# Side-chain replacements in a minibinder against a bacterial DUF5615 domain-containing protein

Target, a bacterial DUF5615 domain-containing protein: MKILIDMNLSPDWVAVFGRYNITAVHWSTVGDTREKDSVIMEWARTNGYIVFTHDLDFGSLLAATGANTPSVIQVRTQDILPSSIENIVISALNQFESSLFSGALLTVDKAQSRVRILPIKRG

Starting minibinder: SSLEDILEEFIEKIERYFGKKGRWLVEEFKQFYRERRKEKGENPEEVKKEFEEYMKRKYPKFYDELMKQ

Computed backbone of the complex, before any changes:
């Protein structure tokens, strides 16, 4: 499992995921800090990364393009620092691991995490 | 007060440059300030300087971009 962390989440997540033997990189070490979400998403797809973000834009891009990949993990909690939500995030990854490998939009919430299998169909 | 003004000015700088992509950094600064004030009773100018040094060490790309503005 390889995770690409979006600019709207802390670089500290790299070390957090590392403690769970999950390879992660933060976009700030990969490309332009002001890069468009579509470019970030395409980079993740071609390099086999799952996108980890606090923004709804990646989910909207998945829906608009009908793409099968990349999988996206959307954090929808109010507290977004690792110290606040590490356990919720890791629990959701463990619960939906197989879906994330095959193509999914995972929404992480304090109450309940949800998964949508890709591609997202919109009429 | 001037203490709150210093904190607000730094937060506004982060928000102006990074927009909503800087929210994690604002939250990091707020947490850093609360911990240091509780431990040391330091004024916000000193805590801000300590955070900038911390940021330079731990998030050098963000530090460089923010401080060049």

All structures and changes in binding described here are computed predictions, not measurements.

## Step 1: W24F+F62Y

Binder Trp24, on helix 2, hydrogen-bonds to the backbone of target Met7 and lies along Asn8 to Pro11. Binder Phe62, on helix 4, rests against target Met7, Pro11, His26 and Ser28. For W24F+F62Y, predicted binding to the target is lower, and the starting design remains the incumbent, the best design so far.

The variant has no reliable modelled placement, so its contacts are unknown. Both replacements stay aromatic, but phenylalanine lacks the indole NH donor and tyrosine adds a hydroxyl that needs room; either could matter.

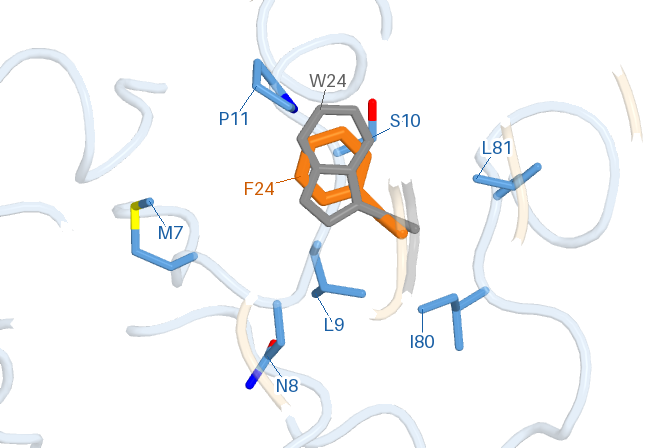
W24F, with the old side chain in gray, the new one in orange, and target Met7 to Pro11, Ile80 and Leu81 in blue. Only one of the repeated predictions is pictured each time, with dashes for its possible hydrogen bonds; only those that persist from model to model count as bonds in the text.

## Step 2: W24S+F62I

The same binder rings, both touching target Met7 and Pro11, give way to a small polar serine and a branched isoleucine. With W24S+F62I, the binder is expected to bind the target less readily than the incumbent, which stays.

No dependable complex emerges. Loss of broad aromatic surface over the methionine and proline is a plausible cause.

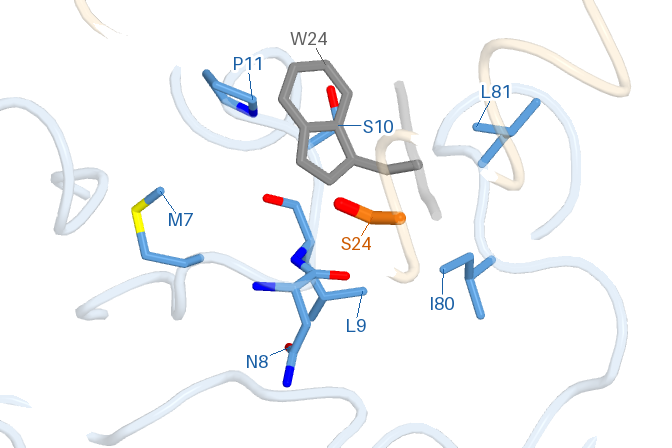
W24S beside target Met7 to Pro11.

## Step 3: K21E+Y59M

Binder Lys21, on helix 2, contacts target Met7 and Asn8 and forms a salt bridge with Asp37. Binder Tyr59, in a loop, covers target Pro11 and Asp12 and hydrogen-bonds to the latter. Carrying K21E+Y59M, the design is predicted to be a far weaker binder than the incumbent and is discarded.

Its position on the target is uncertain. Glutamate would bring negative charge toward target Asp37, and methionine cannot replace the tyrosine hydroxyl, so both replacements may contribute.

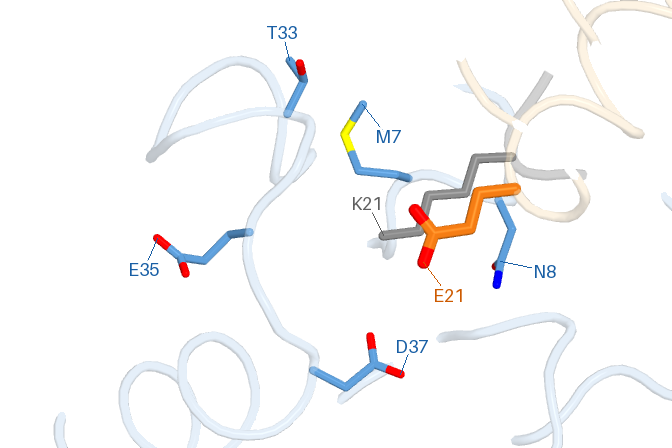
K21E near target Met7, Asn8, Glu35 and Asp37.

## Step 4: Y17A+W24F

Binder Tyr17, on helix 1, leans on target Arg34, while binder Trp24 follows the target loop from Met7 to Pro11. For the Y17A+W24F variant, the computed strength of binding shrinks, and the incumbent stands.

The new contacts cannot be assigned. W24F is shared with step 1, which casts suspicion on it, although neither step tests it alone.

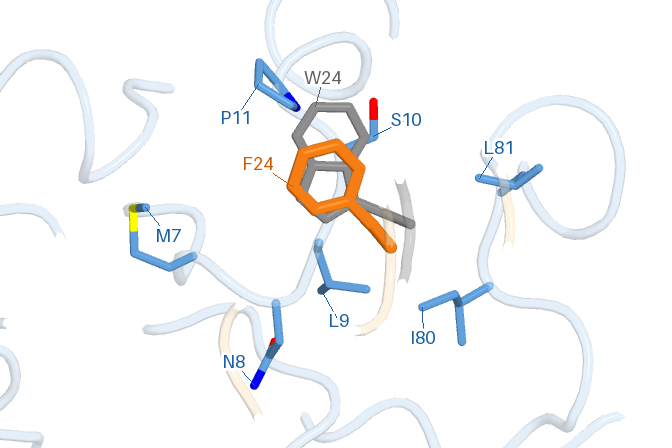
W24F with target Met7 to Pro11, Ile80 and Leu81.

## Step 5: R23F+F62N

Binder Arg23, on helix 2, donates a hydrogen bond to the backbone of target Gln78 and lies against Ile80. Binder Phe62 occupies the patch around target Met7 and His26. As a result of R23F+F62N, much predicted affinity toward the target is lost, and the pair is dropped.

The binding geometry is unresolved. Phenylalanine cannot donate arginine's hydrogen bond, and asparagine offers little nonpolar surface, so separate parts of the interface may suffer together.

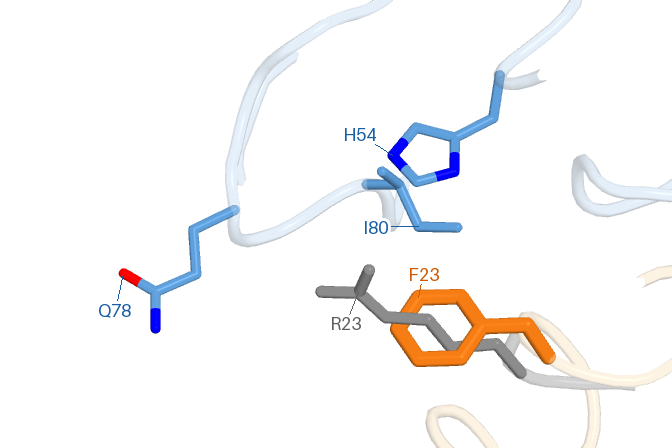
R23F near target His54, Gln78 and Ile80.

## Step 6: E27Q+F62N

Binder Glu27, on helix 2, touches target Leu81 and becomes its amide, while binder Phe62 again becomes asparagine. For E27Q+F62N, modelled binding to the target is about steady, and the incumbent is retained.

Binder Gln27 keeps the Leu81 contact and hydrogen-bonds to the target backbone at Gln78 and Ile80. Binder Asn62 finds no lasting partner. The binder also loses the Lys21 salt bridge, the Trp24 hydrogen bond and the contact of Lys61 with target Thr33. A gain at position 27 may be offsetting a loss at 62.

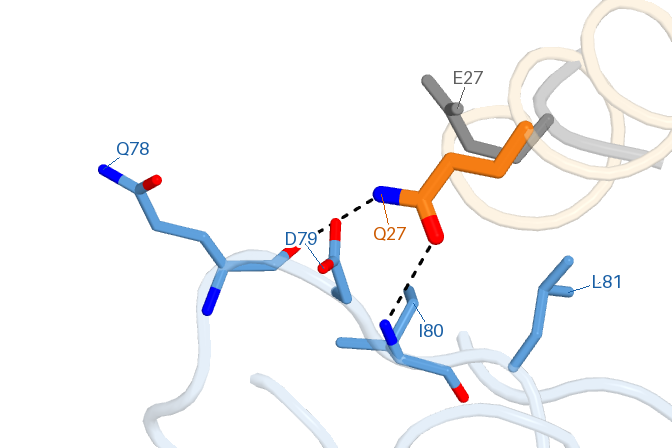
E27Q beside target Gln78 to Leu81.

## Step 7: R23Q+F62L

Binder Arg23 reaches target Gln78 and Ile80, and binder Phe62 spans target Met7, Pro11, His26 and Ser28. With R23Q+F62L, the binder is predicted to bind the target less readily, leaving the incumbent in place.

No trustworthy arrangement is obtained. Glutamine remains polar and leucine nonpolar, but they may lack the reach of arginine and the flat face of phenylalanine.

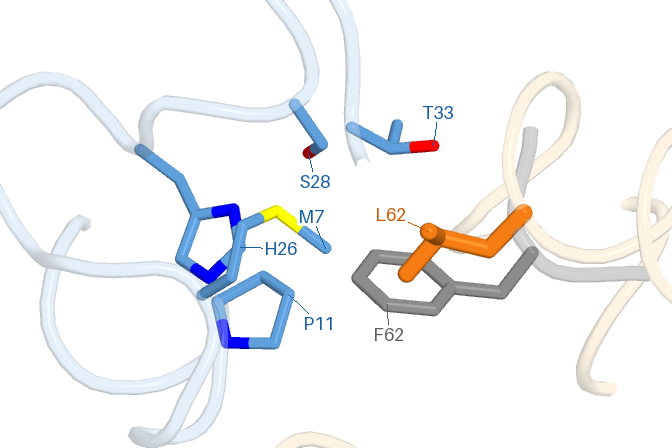
F62L among target Met7, Pro11, His26, Ser28 and Thr33.

## Step 8: K21R+E27S

Binder Lys21 pairs with target Asp37, and binder Glu27 meets target Leu81. Carrying K21R+E27S, the design is predicted to bind about as well as the incumbent and is not adopted.

Binder Arg21 contacts target Met7 and Arg34 and hydrogen-bonds to the Thr33 backbone, but it forms no salt bridge and sits near the positive charge of Arg34. Binder Ser27 still touches target Leu81. Binder Arg23 and Trp24 gain contact with target His54 and Ile80, respectively, while binder Phe62 leaves target Ser28. These changes appear to cancel.

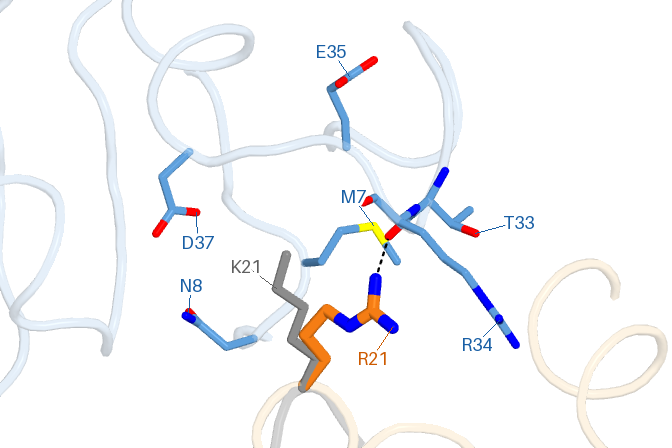
K21R near target Met7, Thr33, Arg34 and Asp37.

## Step 9: E28F+Y59K

Binder Glu28, on helix 2, lies close to the like-charged target Asp12, which accepts a hydrogen bond from binder Tyr59. For the E28F+Y59K variant, the expected strength of binding shrinks, so the incumbent stays.

The complex is too uncertain to interpret. Both charge changes should suit an aspartate, so the cost may lie in removing the tyrosine from target Pro11 and Asp12, or in adding bulk at position 28.

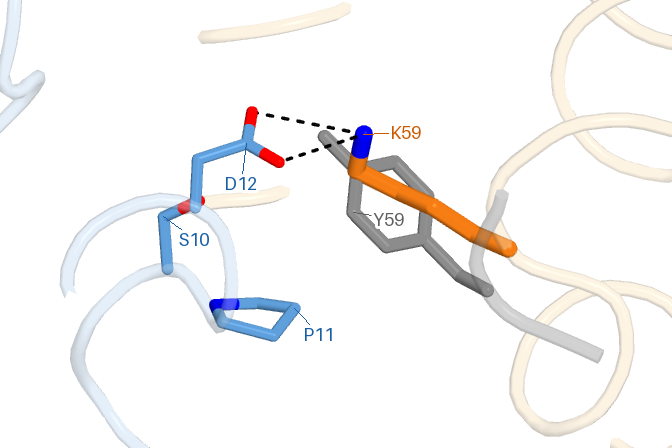
Y59K beside target Ser10, Pro11 and Asp12.

## Step 10: Y17Q+Q31V

Binder Tyr17 rests on target Arg34, and binder Gln31, on helix 2, only grazes target Leu81 and Ser83. As a result of Y17Q+Q31V, predicted affinity is neither appreciably gained nor lost, and the incumbent is unchanged.

Binder Gln17 and Val31 make only marginal contact with target Arg34 and Leu81, respectively. Target Thr33 loses its contacts with binder Glu65 and its packing with binder Lys61. Neither replaced side chain seems essential.

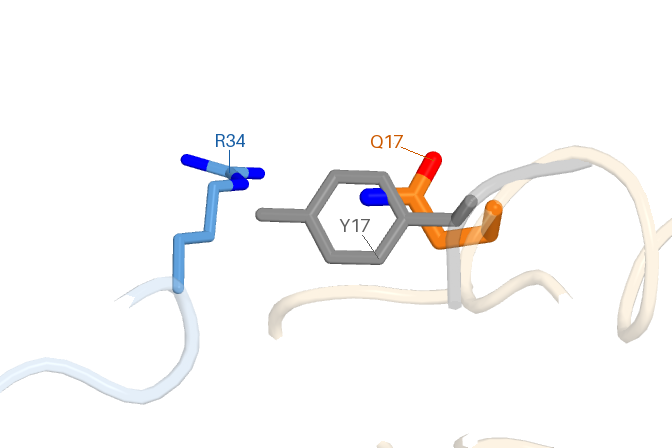
Y17Q next to target Arg34.

## Step 11: Y17E+F62M

Binder Tyr17, beside target Arg34, becomes acidic, and binder Phe62, over target Met7 and Pro11, becomes a flexible methionine. For Y17E+F62M, computed binding to the target is much lower, and neither replacement is kept.

Without a credible bound structure, contacts cannot explain the size of the drop. Any attraction between glutamate and target Arg34 is apparently insufficient, and methionine may fill the ring's site poorly.

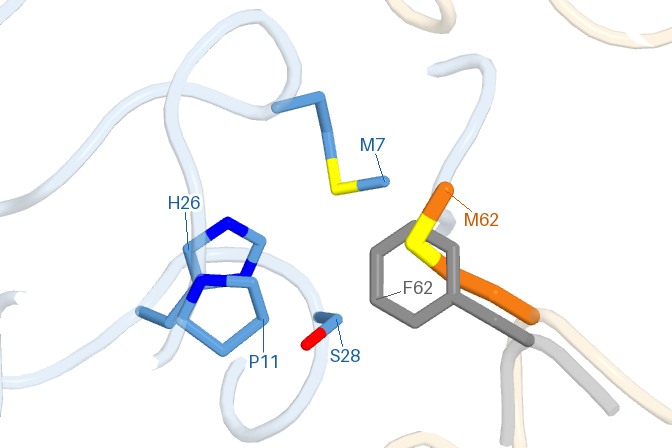
F62M among target Met7, Pro11, His26 and Ser28.

## Step 12: E28D+K61E

Binder Glu28 neighbours target Asp12. Binder Lys61, on helix 4, hydrogen-bonds to the target backbone at Ser28 and Gly31 and lies against Ser28 and Thr33. With E28D+K61E, the binder is expected to bind the target less readily, and the incumbent holds.

The variant cannot be placed with confidence. Glutamate cannot donate hydrogen bonds to backbone carbonyls, and aspartate preserves the negative charge near target Asp12, which together could account for the result.

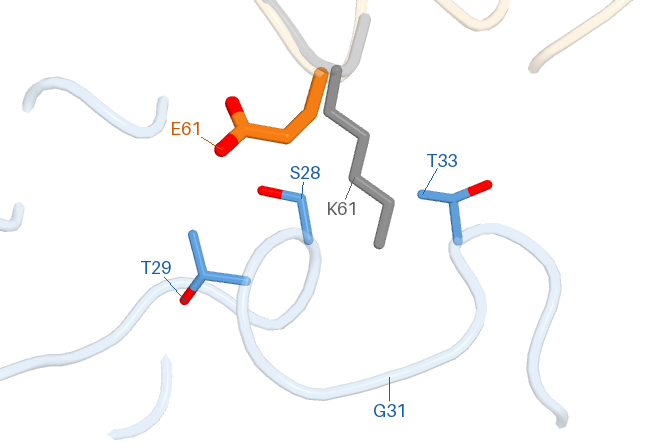
K61E near target Ser28, Thr29, Gly31 and Thr33.

## Step 13: E65L+K68E

Binder Glu65, on helix 4, touches and hydrogen-bonds to target Thr33; binder Lys68, in the terminal loop, has no persistent target contact. Carrying E65L+K68E, the design is predicted to be a stronger binder than the incumbent and takes its place.

Binder Leu65 meets target Thr33 without a hydrogen bond, and binder Glu68 remains unengaged. The binder's Lys21 salt bridge and Lys61 contact with target Thr33 disappear. Leucine may suit the threonine methyl group and cost less to desolvate, but the contacts do not clearly explain the gain, and neither replacement is isolated.

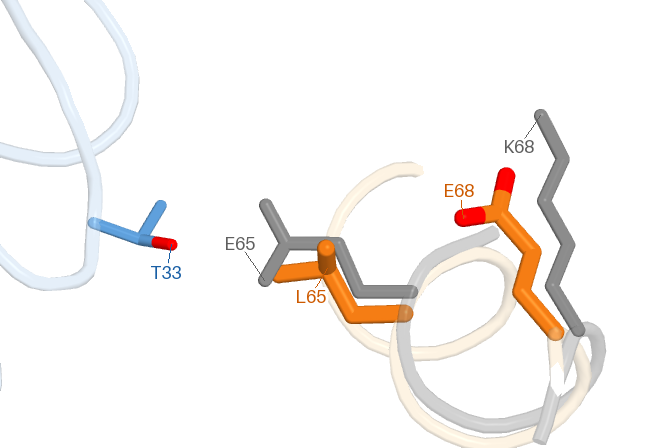
E65L+K68E with target Thr33.

## Step 14: E27V+F62H

In the new incumbent, Glu27 touches target Leu81, and binder Phe62 still covers target Met7, Pro11, His26 and Ser28. For the E27V+F62H variant, the modelled strength of binding shrinks, and the pair is set aside.

Binder Val27 retains target Leu81, but binder His62 reaches only target Met7 and Pro11. Binder Arg23 also releases target Gln78 and Ile80. The smaller, more polar ring and the disengaged arginine are both plausible causes.

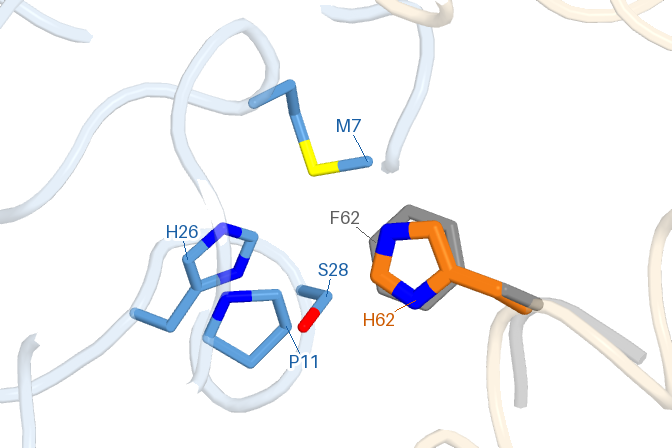
F62H among target Met7, Pro11, His26 and Ser28.

## Step 15: K21R+E42M

Binder Lys21 now touches target Met7 and Asn8 without a salt bridge, and binder Glu42, in a loop, has no stable target partner. As a result of K21R+E42M, predicted affinity toward the target is gained, and the variant becomes the incumbent.

Binder Arg21 contacts target Met7, hydrogen-bonds to the backbone of Thr33 and Glu35, and pairs with Asp37. Binder Met42 makes no lasting contact, and binder Phe62 loses target His26. The guanidinium group's ability to engage several acceptors is the likelier explanation, although E42M may contribute. In step 8, arginine misses target Asp37 and brings no net gain, so context appears to matter.

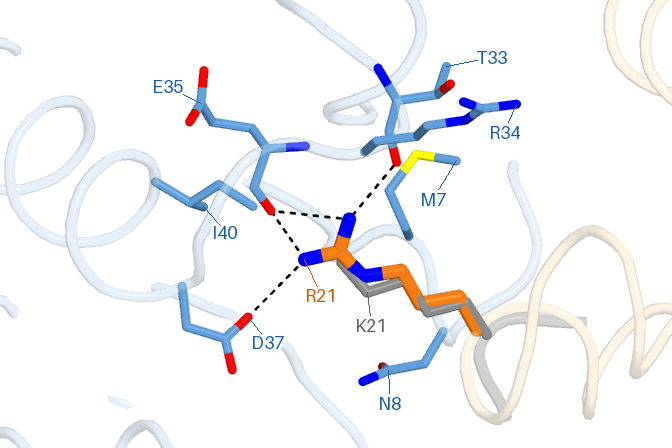
K21R with target Met7, Thr33, Glu35 and Asp37.

## Step 16: W24F+E27N

Binder Trp24 hydrogen-bonds to the target Met7 backbone, and binder Glu27 touches target Leu81 near the like-charged Asp79. For W24F+E27N, predicted binding to the target is much lower, and the incumbent stays.

No convincing pose is found. Asparagine should relieve the repulsion, but loss of the indole may outweigh this, and the short amide may fit poorly.

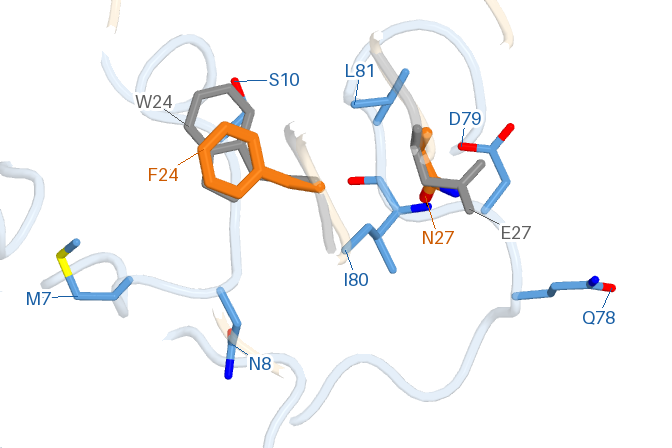
W24F+E27N with target Met7, Asn8, Ser10 and Gln78 to Leu81.

## Step 17: E27Q+K58R

Binder Glu27 sits by target Asp79 and Leu81, while binder Lys58, on helix 3, forms a salt bridge with target Asp12. With E27Q+K58R, the binder is expected to bind the target more readily, and both replacements enter the incumbent.

Binder Gln27 keeps target Leu81 and hydrogen-bonds to the Gln78 and Ile80 backbone, as in step 6. Binder Arg58 preserves the salt bridge. Binder Trp24, Phe62 and Leu65 pick up contact with target Ile80, His26 and Thr33, respectively. Exchanging a repelled carboxylate for a hydrogen-bond donor of equal length probably helps, though K58R may share the credit.

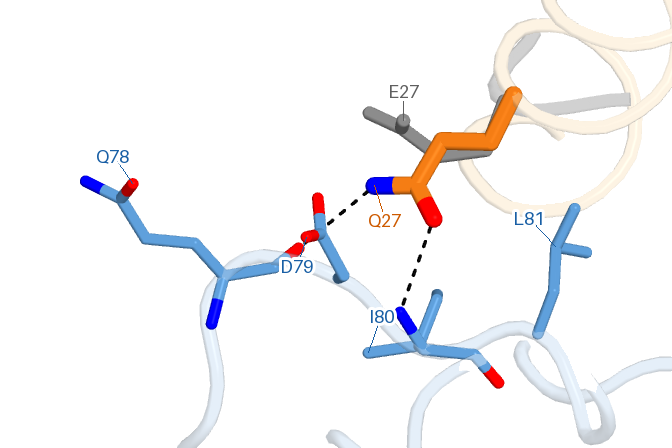
E27Q beside target Gln78, Asp79, Ile80 and Leu81.

## Step 18: R23A+W24F

Binder Arg23 now hydrogen-bonds to target His54 and the Gln78 backbone. It shares target Ile80 with binder Trp24, which also lines target Met7 to Pro11. Carrying R23A+W24F, the design is predicted to be a far weaker binder than the incumbent and is rejected.

Binder Ala23 merely brushes the target. Binder Phe24 still covers target Asn8 to Pro11 and makes a backbone-to-backbone hydrogen bond with Asn8, but lacks the Met7 bond and Ile80 contact. Binder Arg21 trades target Asn8 and Asp37 for Arg34. These losses along helix 2 probably outweigh a new contact between binder Gln27 and target Ile80.

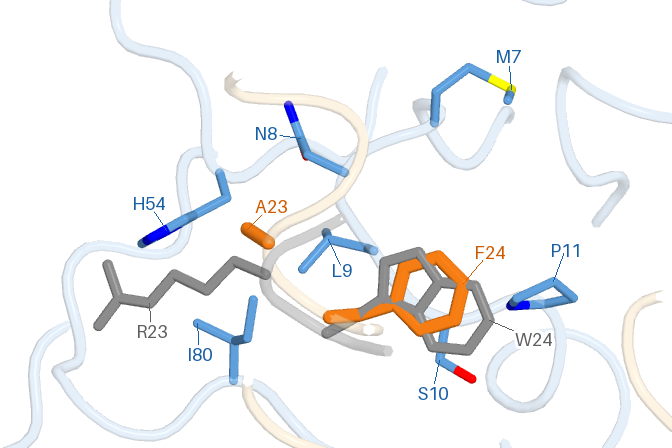
R23A+W24F with target Met7 to Pro11, His54 and Ile80.

## Step 19: R58K+F62Y

Binder Arg58, paired with target Asp12, reverts to lysine, and binder Phe62, against target Met7, Pro11, His26 and Ser28, acquires a hydroxyl. For the R58K+F62Y variant, the computed strength of binding shrinks, and the incumbent is kept.

Binder Lys58 maintains the salt bridge. Binder Tyr62 gains a hydrogen bond to the target Met7 backbone but loses Ser28. Burying the hydroxyl may cost more than the bond returns, or arginine may serve better at position 58.

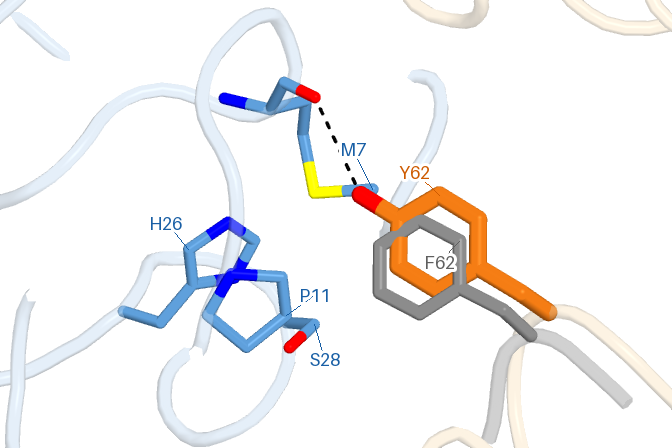
F62Y among target Met7, Pro11, His26 and Ser28.

## K21R+E27Q+E42M+K58R+E65L+K68E

The best design overall combines steps 13, 15 and 17. It is predicted to bind far better than the starting design, and its interface is modelled with confidence.

Final minibinder: SSLEDILEEFIEKIERYFGKRGRWLVQEFKQFYRERRKEKGMNPEEVKKEFEEYMKRRYPKFYDLLMEQ

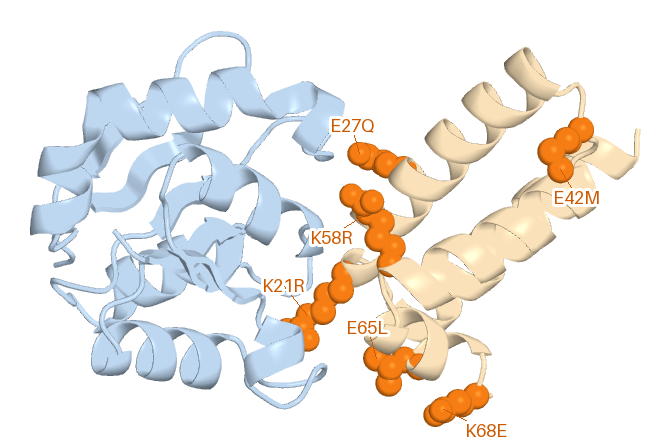
The final complex, with the target in pale blue, the binder in pale orange and side chains that differ from the start as orange spheres.

On binder helix 2, the predictions favor side chains that hydrogen-bond to the backbone of target loops. Arg21 reaches target Thr33 and Glu35 while pairing with Asp37. Binder Arg23 engages target Gln78 as well as His54, and a neutral Gln27 bonds to target Gln78 and Ile80. Binder Trp24 combines a bond to target Met7 with broad coverage of Asn8 to Pro11.

Further along the binder, they favor a positive residue at 58 for target Asp12, tyrosine at 59 over target Pro11 and Asp12, phenylalanine at 62 between target Met7, Pro11, His26 and Ser28, and leucine at 65 against target Thr33. Binder positions 17 and 31 tolerate some change, while 42 and 68 have no evident interface role.

The predictions disfavor replacing binder Arg23, Trp24 or Tyr59, and introducing glutamate at 17, 21 or 61. Every variant lacking Phe62 also fares worse, except the one accompanied by E27Q. Because all replacements come in pairs, these preferences for single positions remain inferences.